Substitutions in a nanobody modelled against a receiver domain protein

The target was Cyclic-phosphate processing Receiver domain-containing protein.

Target sequence: MYLILNLLEVFMFLWLDDNRKPPEYVISTGKTYWAHDRDTFMKCINNHMKEIKEVSLDNDLGIKDFEGKDAFLIIEALLYSNNLNNLKTIYIHSHNSSAVDYMYSAKDSFKDKYNVDVILRRY

Starting nanobody, numbered sequentially rather than by an antibody scheme: QLQLVESGGGLVQAGGSLRLSCTASGSPAVWGWFRQGPGKEREFVAYINVGSGRKYYADSVKGRFTISRDNAKNTLYLQMNSLKSEDTAVYYCAALVLVGDYLKEVWGKGTRVTVSS

A model of the two together, with the target as the first chain:
């Protein structure tokens, strides 16, 4: 039984937000990773690349060298390079309208090129 | 190993223009510019996603700075117009590159831009 369980892929929900913890509707999906900044986001990517199925992005992270738009750009570059192969959905939970417009404008391209849904779902 | 070499920094009057270049020895996935002014924290300036060509700018430089690249020369450019004293900083070229399954961050040594009033 343990060998079969060890062979099963456990998928992850990546929550990017500097202040707000993952809400119940995120935690209830299963394994959750809370990234607060560039370092924790990059650690999740590098340690859990094949496990990430869902991501939810805030934009304003309280730091000048990393925002949710930057995380979105990194995800796009990884998808283009045939990585993040289990990623199905990117949620945008930011209230920053210009950042949301930037990320959401990629919705059709992401669906067509990568079969990844980009969805607005504010917290 | 990916290496990044910046050039084009210098002294320029406010309202002037300057173009920075960054030559890479490898193939970045994401490529961009950061800057750090005197006594300030490092801040993002502009990115380009190499695959899609999508660009992103910090609010402080939008409309004044333009990022672009030449694939054949493996060179990233930052065209800086309408320069202000607030733009005085060391400008760093930075890239994200995939090494196998690992996403690695690489930085250049920086190039100094001084905007005089």

All structures and binding outcomes here were computed, with no measured affinities behind them.

The first mutant, E105F, was disfavored by the calculation relative to its parent, the starting nanobody. Binder E105 had formed a salt bridge with R38 on a target helix, whereas phenylalanine lay against target R38, M42 and I74. In this background, the added packing apparently did not repay the loss of the charge pair.

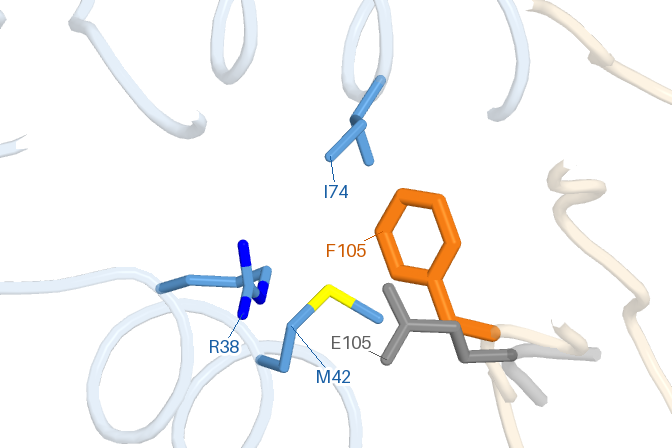
E105F beside target R38, M42 and I74, with the old side chain gray, the new one orange and target residues blue. These views use one predicted model apiece and draw its polar contacts as dashes; the text counts only contacts that most of the models share.

With G51L+R54V, predicted binding was far weaker. Binder G51 had only grazed target Y80, but R54 had made a salt bridge to target E76, rested against target Y102 and hydrogen-bonded to its backbone. The mutant could not be placed reliably on the target. Valine cannot supply arginine's polar interactions, although neither substitution could be blamed separately.

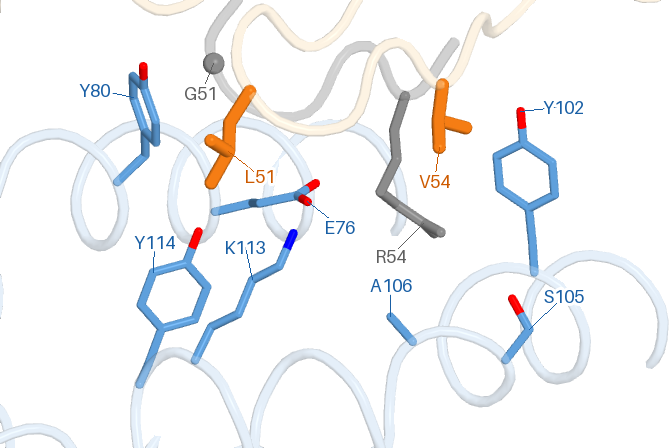
G51L+R54V, with target residues including E76, Y80 and Y102.

L96M+L103Y was also far inferior by the score. Binder L96 had touched target I74, while L103 had lain against target M42 and L78 and made a backbone hydrogen bond to N46. No dependable binding geometry emerged for the mutant. One or both replacements may have fitted poorly on this largely nonpolar helical surface.

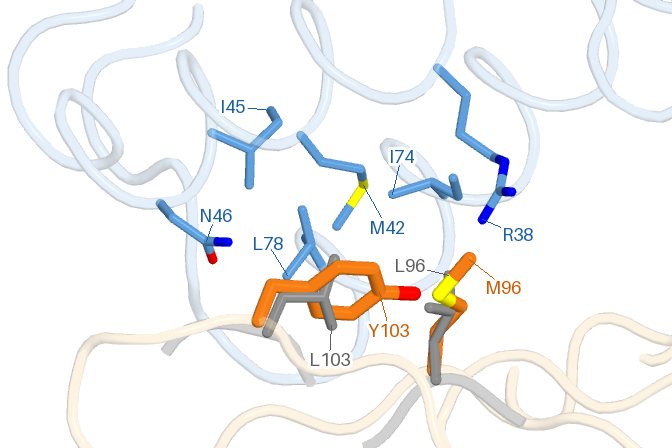
L96M+L103Y, with target residues including M42, N46, I74 and L78.

The calculation favored A29L, and this mutant became the parent. Alanine had only brushed target A77, and leucine reached A77, L78 and S81, all just as lightly. A longer nonpolar side chain may have covered this stretch of helix better, but such faint contacts did not fully explain the gain.

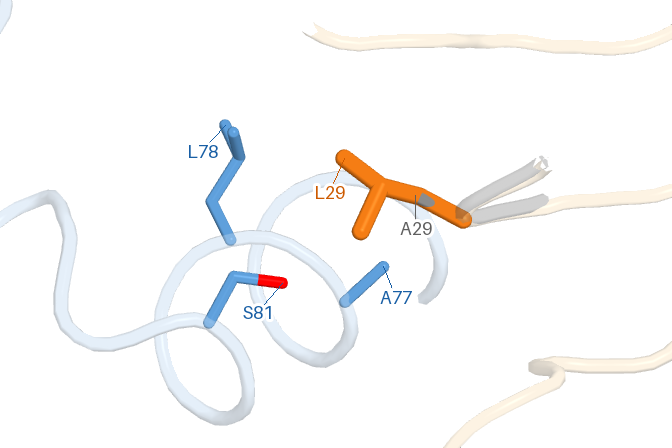
A29L near target A77, L78 and S81.

The modelled interaction got stronger again with L96Y, which was carried forward. Tyrosine kept leucine's contact with target I74, reached M42 and formed a hydrogen bond to R38. Its ring and hydroxyl plausibly suited a site where nonpolar side chains adjoin an arginine. Elsewhere, binder Y47 lost its hydrogen bond to target R38, and binder F44 gained contact with target K69. Binder R42 settled against target D65, though it also approached the like-charged R38.

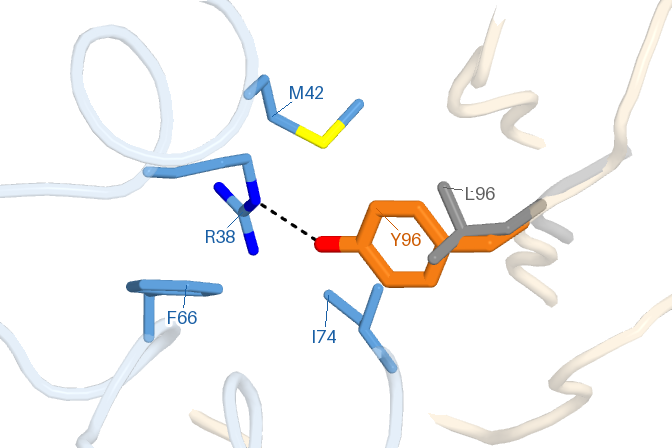
L96Y among target R38, M42, F66 and I74.

L98N made the nanobody much less likely to bind, by the model. Leucine had rested against target L78, whereas asparagine merely skimmed L78, S81 and N83. Binder Y96 also lost its hydrogen bond to target R38. An amide is costly to remove from water without a bonding partner, so it was probably a poor match for the target's leucine.

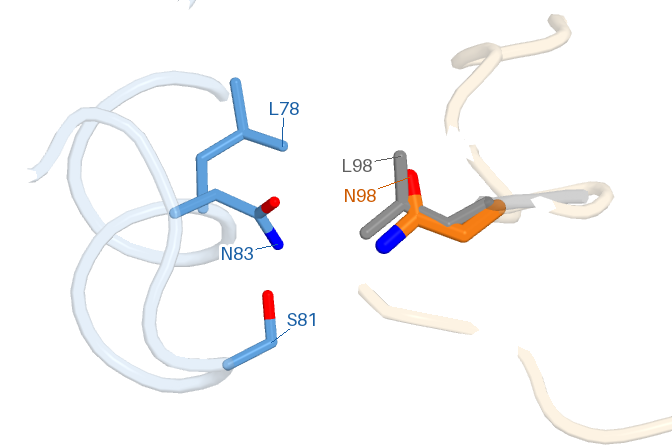
L98N near target L78, S81 and N83.

Predicted binding was stronger for S52T+E105F, which became the new parent. Binder S52 had lightly touched target E76 and Y80, and threonine, with its extra methyl group, made fuller contact with Y80. F105 gave up the salt bridge to target R38 but lay against both R38 and M42. Binder R54 gained packing with target Y102, and binder Y56 shifted from target L73 and E76 to touch and hydrogen-bond with K69, which binder F44 no longer contacted.

E105F alone had been disfavored in the starting nanobody. T52 might have outweighed that cost, or the background containing L29 and Y96 might have suited phenylalanine better, perhaps because Y96 now gave target R38 a polar partner. This mutant could not distinguish those explanations.

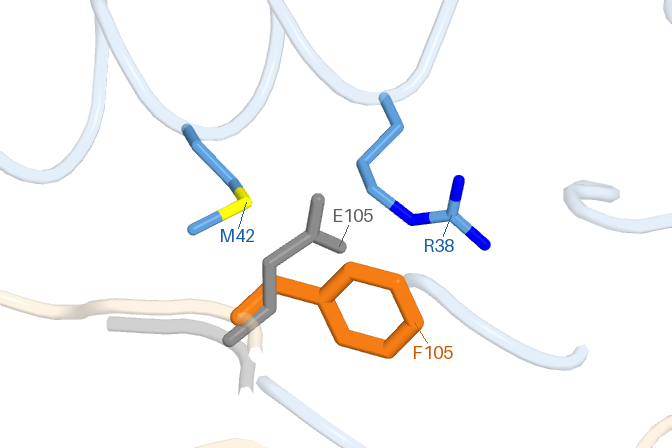
E105F beside target R38 and M42.

Y102L+K104A left predicted binding about the same, and the parent was kept. Leucine at binder position 102 touched target N46 as tyrosine had, and position 104 stayed at the fringe of target M42. Binder Y56 lost its hydrogen bond to target K69 without an evident net cost.

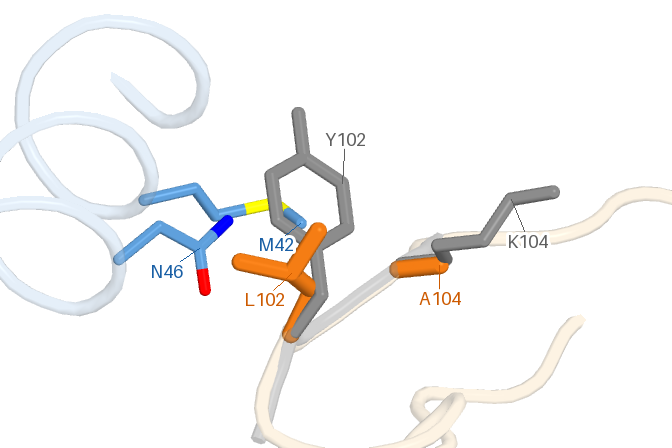
Binder Y102L+K104A near target M42 and N46.

V30Y was heavily disfavored by the calculation. Valine had sat against target L73, and tyrosine reached both L73 and I74. However, packing was lost between binder R54 and target Y102, and between binder Y96 and target R38. The bulky ring may have pushed other parts of the interface out of place, costing more than it added locally.

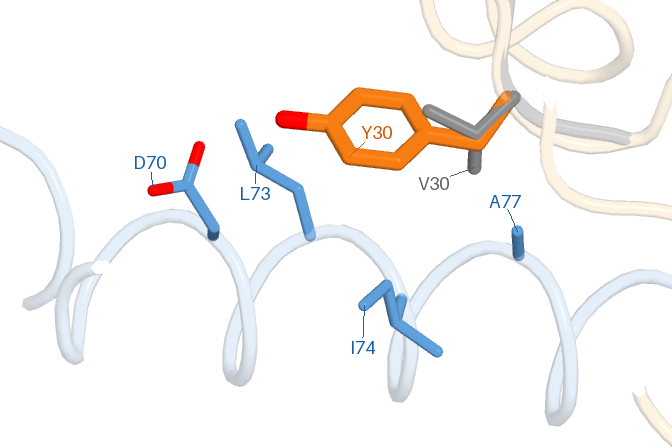
V30Y among target D70, L73, I74 and A77.

K55T was neither superior nor inferior by the score and was not retained. Both lysine and threonine made only glancing contact with target Y102, suggesting that this position contributed little. Binder Y96 lost its packing with target R38 here too, so that loss alone was unlikely to explain the V30Y result.

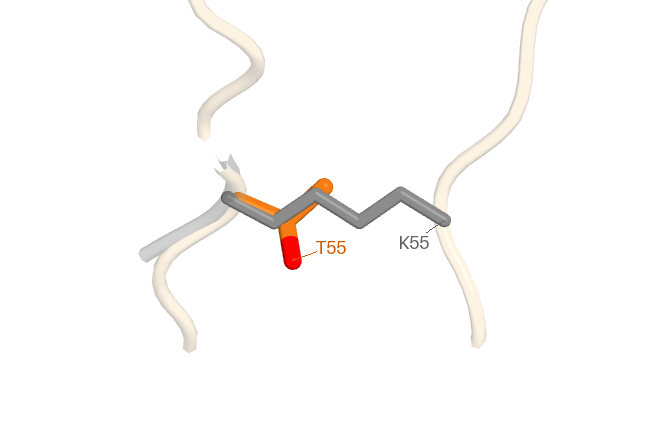
K55T, with no target residue close enough to be drawn.

Combining K55T+K104A likewise left the modelled interaction essentially unchanged. T55 had no consistent contact with the target, A104 still only grazed target M42, and binder Y96 again lost its packing with target R38. Neither lysine seemed to supply an important charge interaction, and the parent stayed as it was.

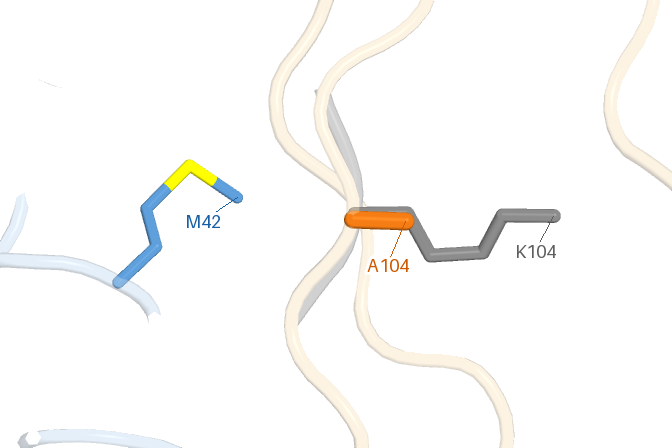
K104A near target M42.

On its own, binder Y102L was about as likely to bind as the parent, by the model, and was not adopted. Either side chain rested against target N46, suggesting that the ring and hydroxyl were dispensable. The hydrogen bond from binder Y56 to target K69 again disappeared.

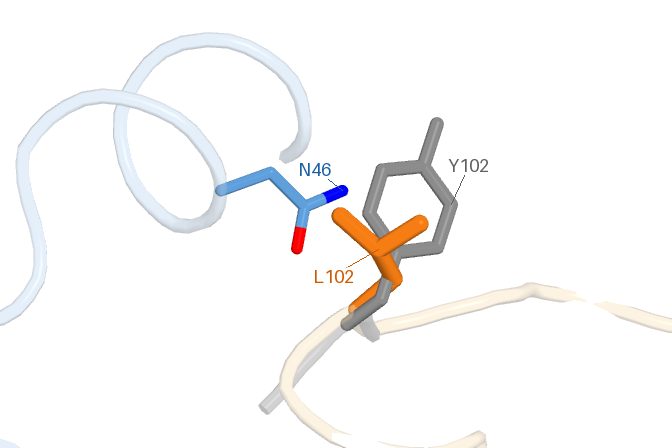
Binder Y102L beside target N46.

The modelled interaction got weaker with G51L. Leucine pressed against target Y80, which glycine had scarcely reached, so the contacts alone did not explain the decline. Glycine permits backbone shapes that leucine resists, and the binder may have needed one here. The larger drop for G51L+R54V hinted that losing R54 had also mattered, although the parents differed.

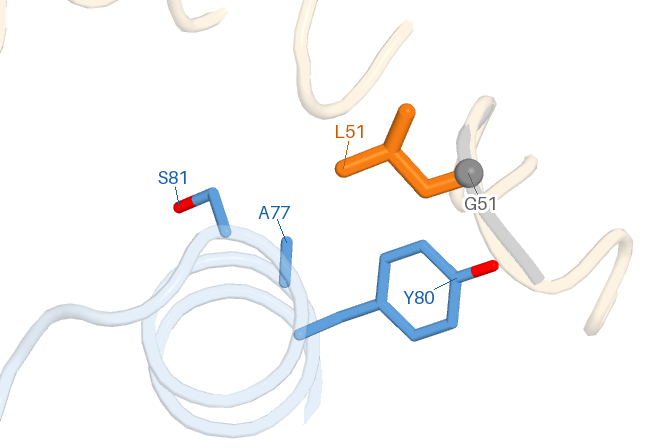
G51L near target A77, Y80 and S81.

The calculation showed no clear preference between K55T+Y102L and the parent, which was kept. Binder T55 remained marginal to target Y102, and binder L102 preserved the contact with target N46. Binder E41 and F44 picked up contacts with target K64 and K69, respectively, while binder Y56 lost its hydrogen bond to K69. Two individually neutral substitutions thus stayed neutral together.

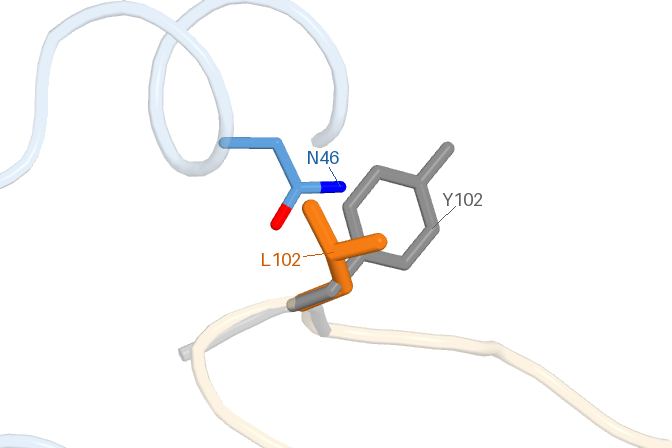
Binder Y102L next to target N46.

Predicted binding hardly changed with P28T, and it was not carried forward. Neither proline nor threonine maintained contact with the target, which probably accounted for the tolerance.

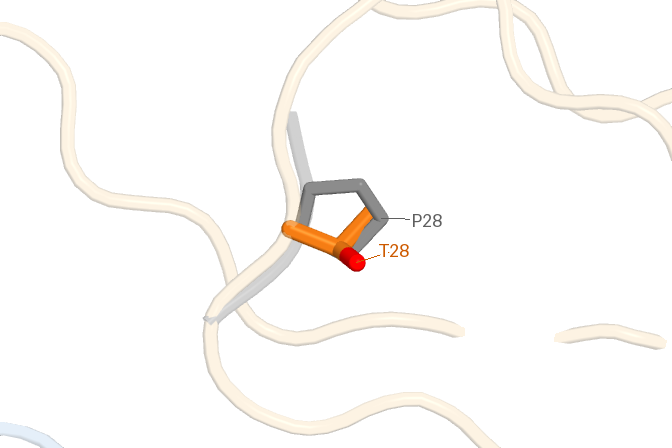
P28T, with no target residue near enough to be shown.

N49V was level with the parent by the score and did not replace it. Asparagine had touched target A77, while valine met L73, E76 and A77, and binder T52 gained a hydrogen bond to E76. Against that, binder V30 lost contact with target L73, binder F44 lost its backbone hydrogen bond with target K64, and binder Y56 lost its bond to target K69. The gains and losses may have cancelled.

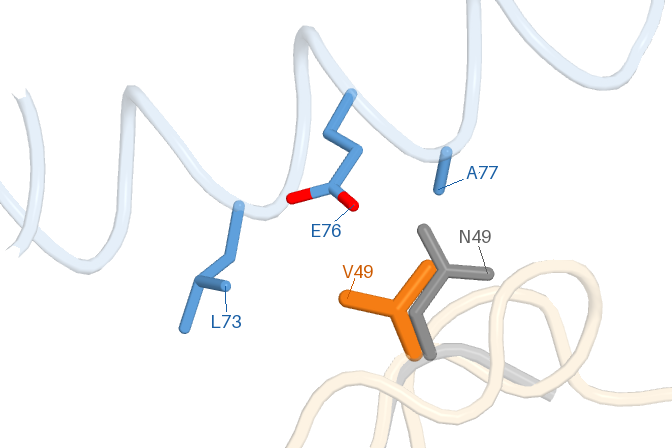
N49V beside target L73, E76 and A77.

N49V+K55T was neither favored nor disfavored by the calculation, so the parent stood. Valine again spanned target L73, E76 and A77, and T55 only brushed target Y102. Binder T52 bonded to target E76, and target K69 gained contact with binder F44 while losing its bond to binder Y56. Broader packing at position 49 again brought no net predicted benefit.

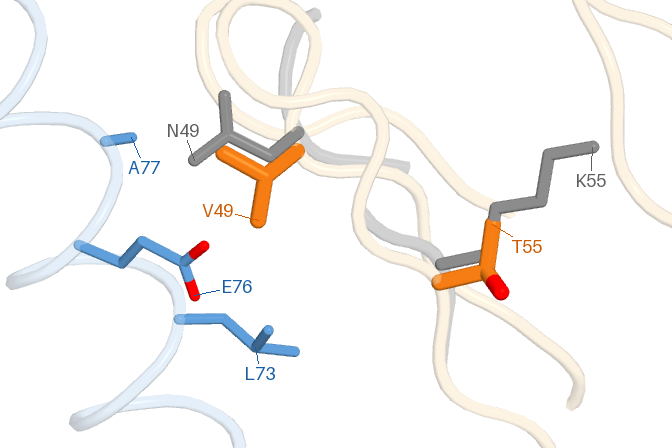
N49V+K55T, with target L73, E76 and A77.

The best design overall was A29L+S52T+L96Y+E105F. Its predicted binding was far stronger than that of the starting nanobody, and its interface was modelled with confidence.

Final sequence: QLQLVESGGGLVQAGGSLRLSCTASGSPLVWGWFRQGPGKEREFVAYINVGTGRKYYADSVKGRFTISRDNAKNTLYLQMNSLKSEDTAVYYCAAYVLVGDYLKFVWGKGTRVTVSS

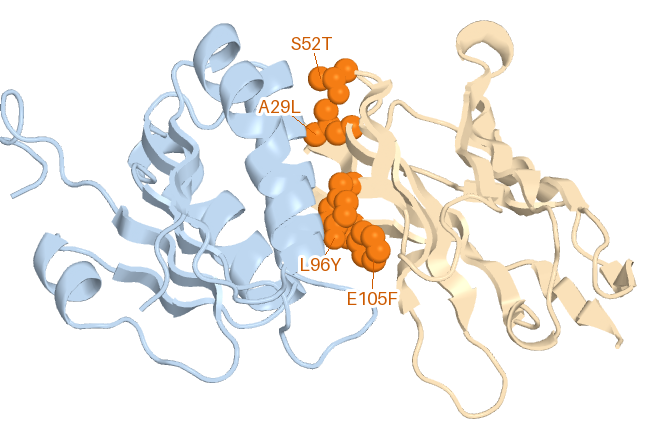
The whole final complex, with the target pale blue, the binder pale orange and side chains that differ from the start as orange spheres.

Overall, the predictions favored nonpolar coverage of the target's helices, supported by polar partners for nearby charges. Around target R38, M42 and I74, they favored tyrosine at binder position 96, which could both pack and hydrogen-bond. They preferred leucine at binder positions 29 and 98, near target L78, and compact valine at 30, against target L73. Binder F105, on target R38 and M42, was favored only together with T52, on target Y80, in a parent already carrying L29 and Y96.

The final model also placed binder L103 against target M42 and I45, binder Y47 against target D70 and L73, and binder Y56 against target K69 and Y102. Salt bridges joined binder R54 and R42 to target E76 and D65, respectively, and the backbone of binder F44 bonded to the target loop at K64, although none of these binder residues was substituted alone. Binder positions 28, 49, 55, 102 and 104 tolerated the replacements tried. The predictions argued against a large ring at 30, a polar amide at 98, leucine in place of G51, and the pairs G51L+R54V and L96M+L103Y.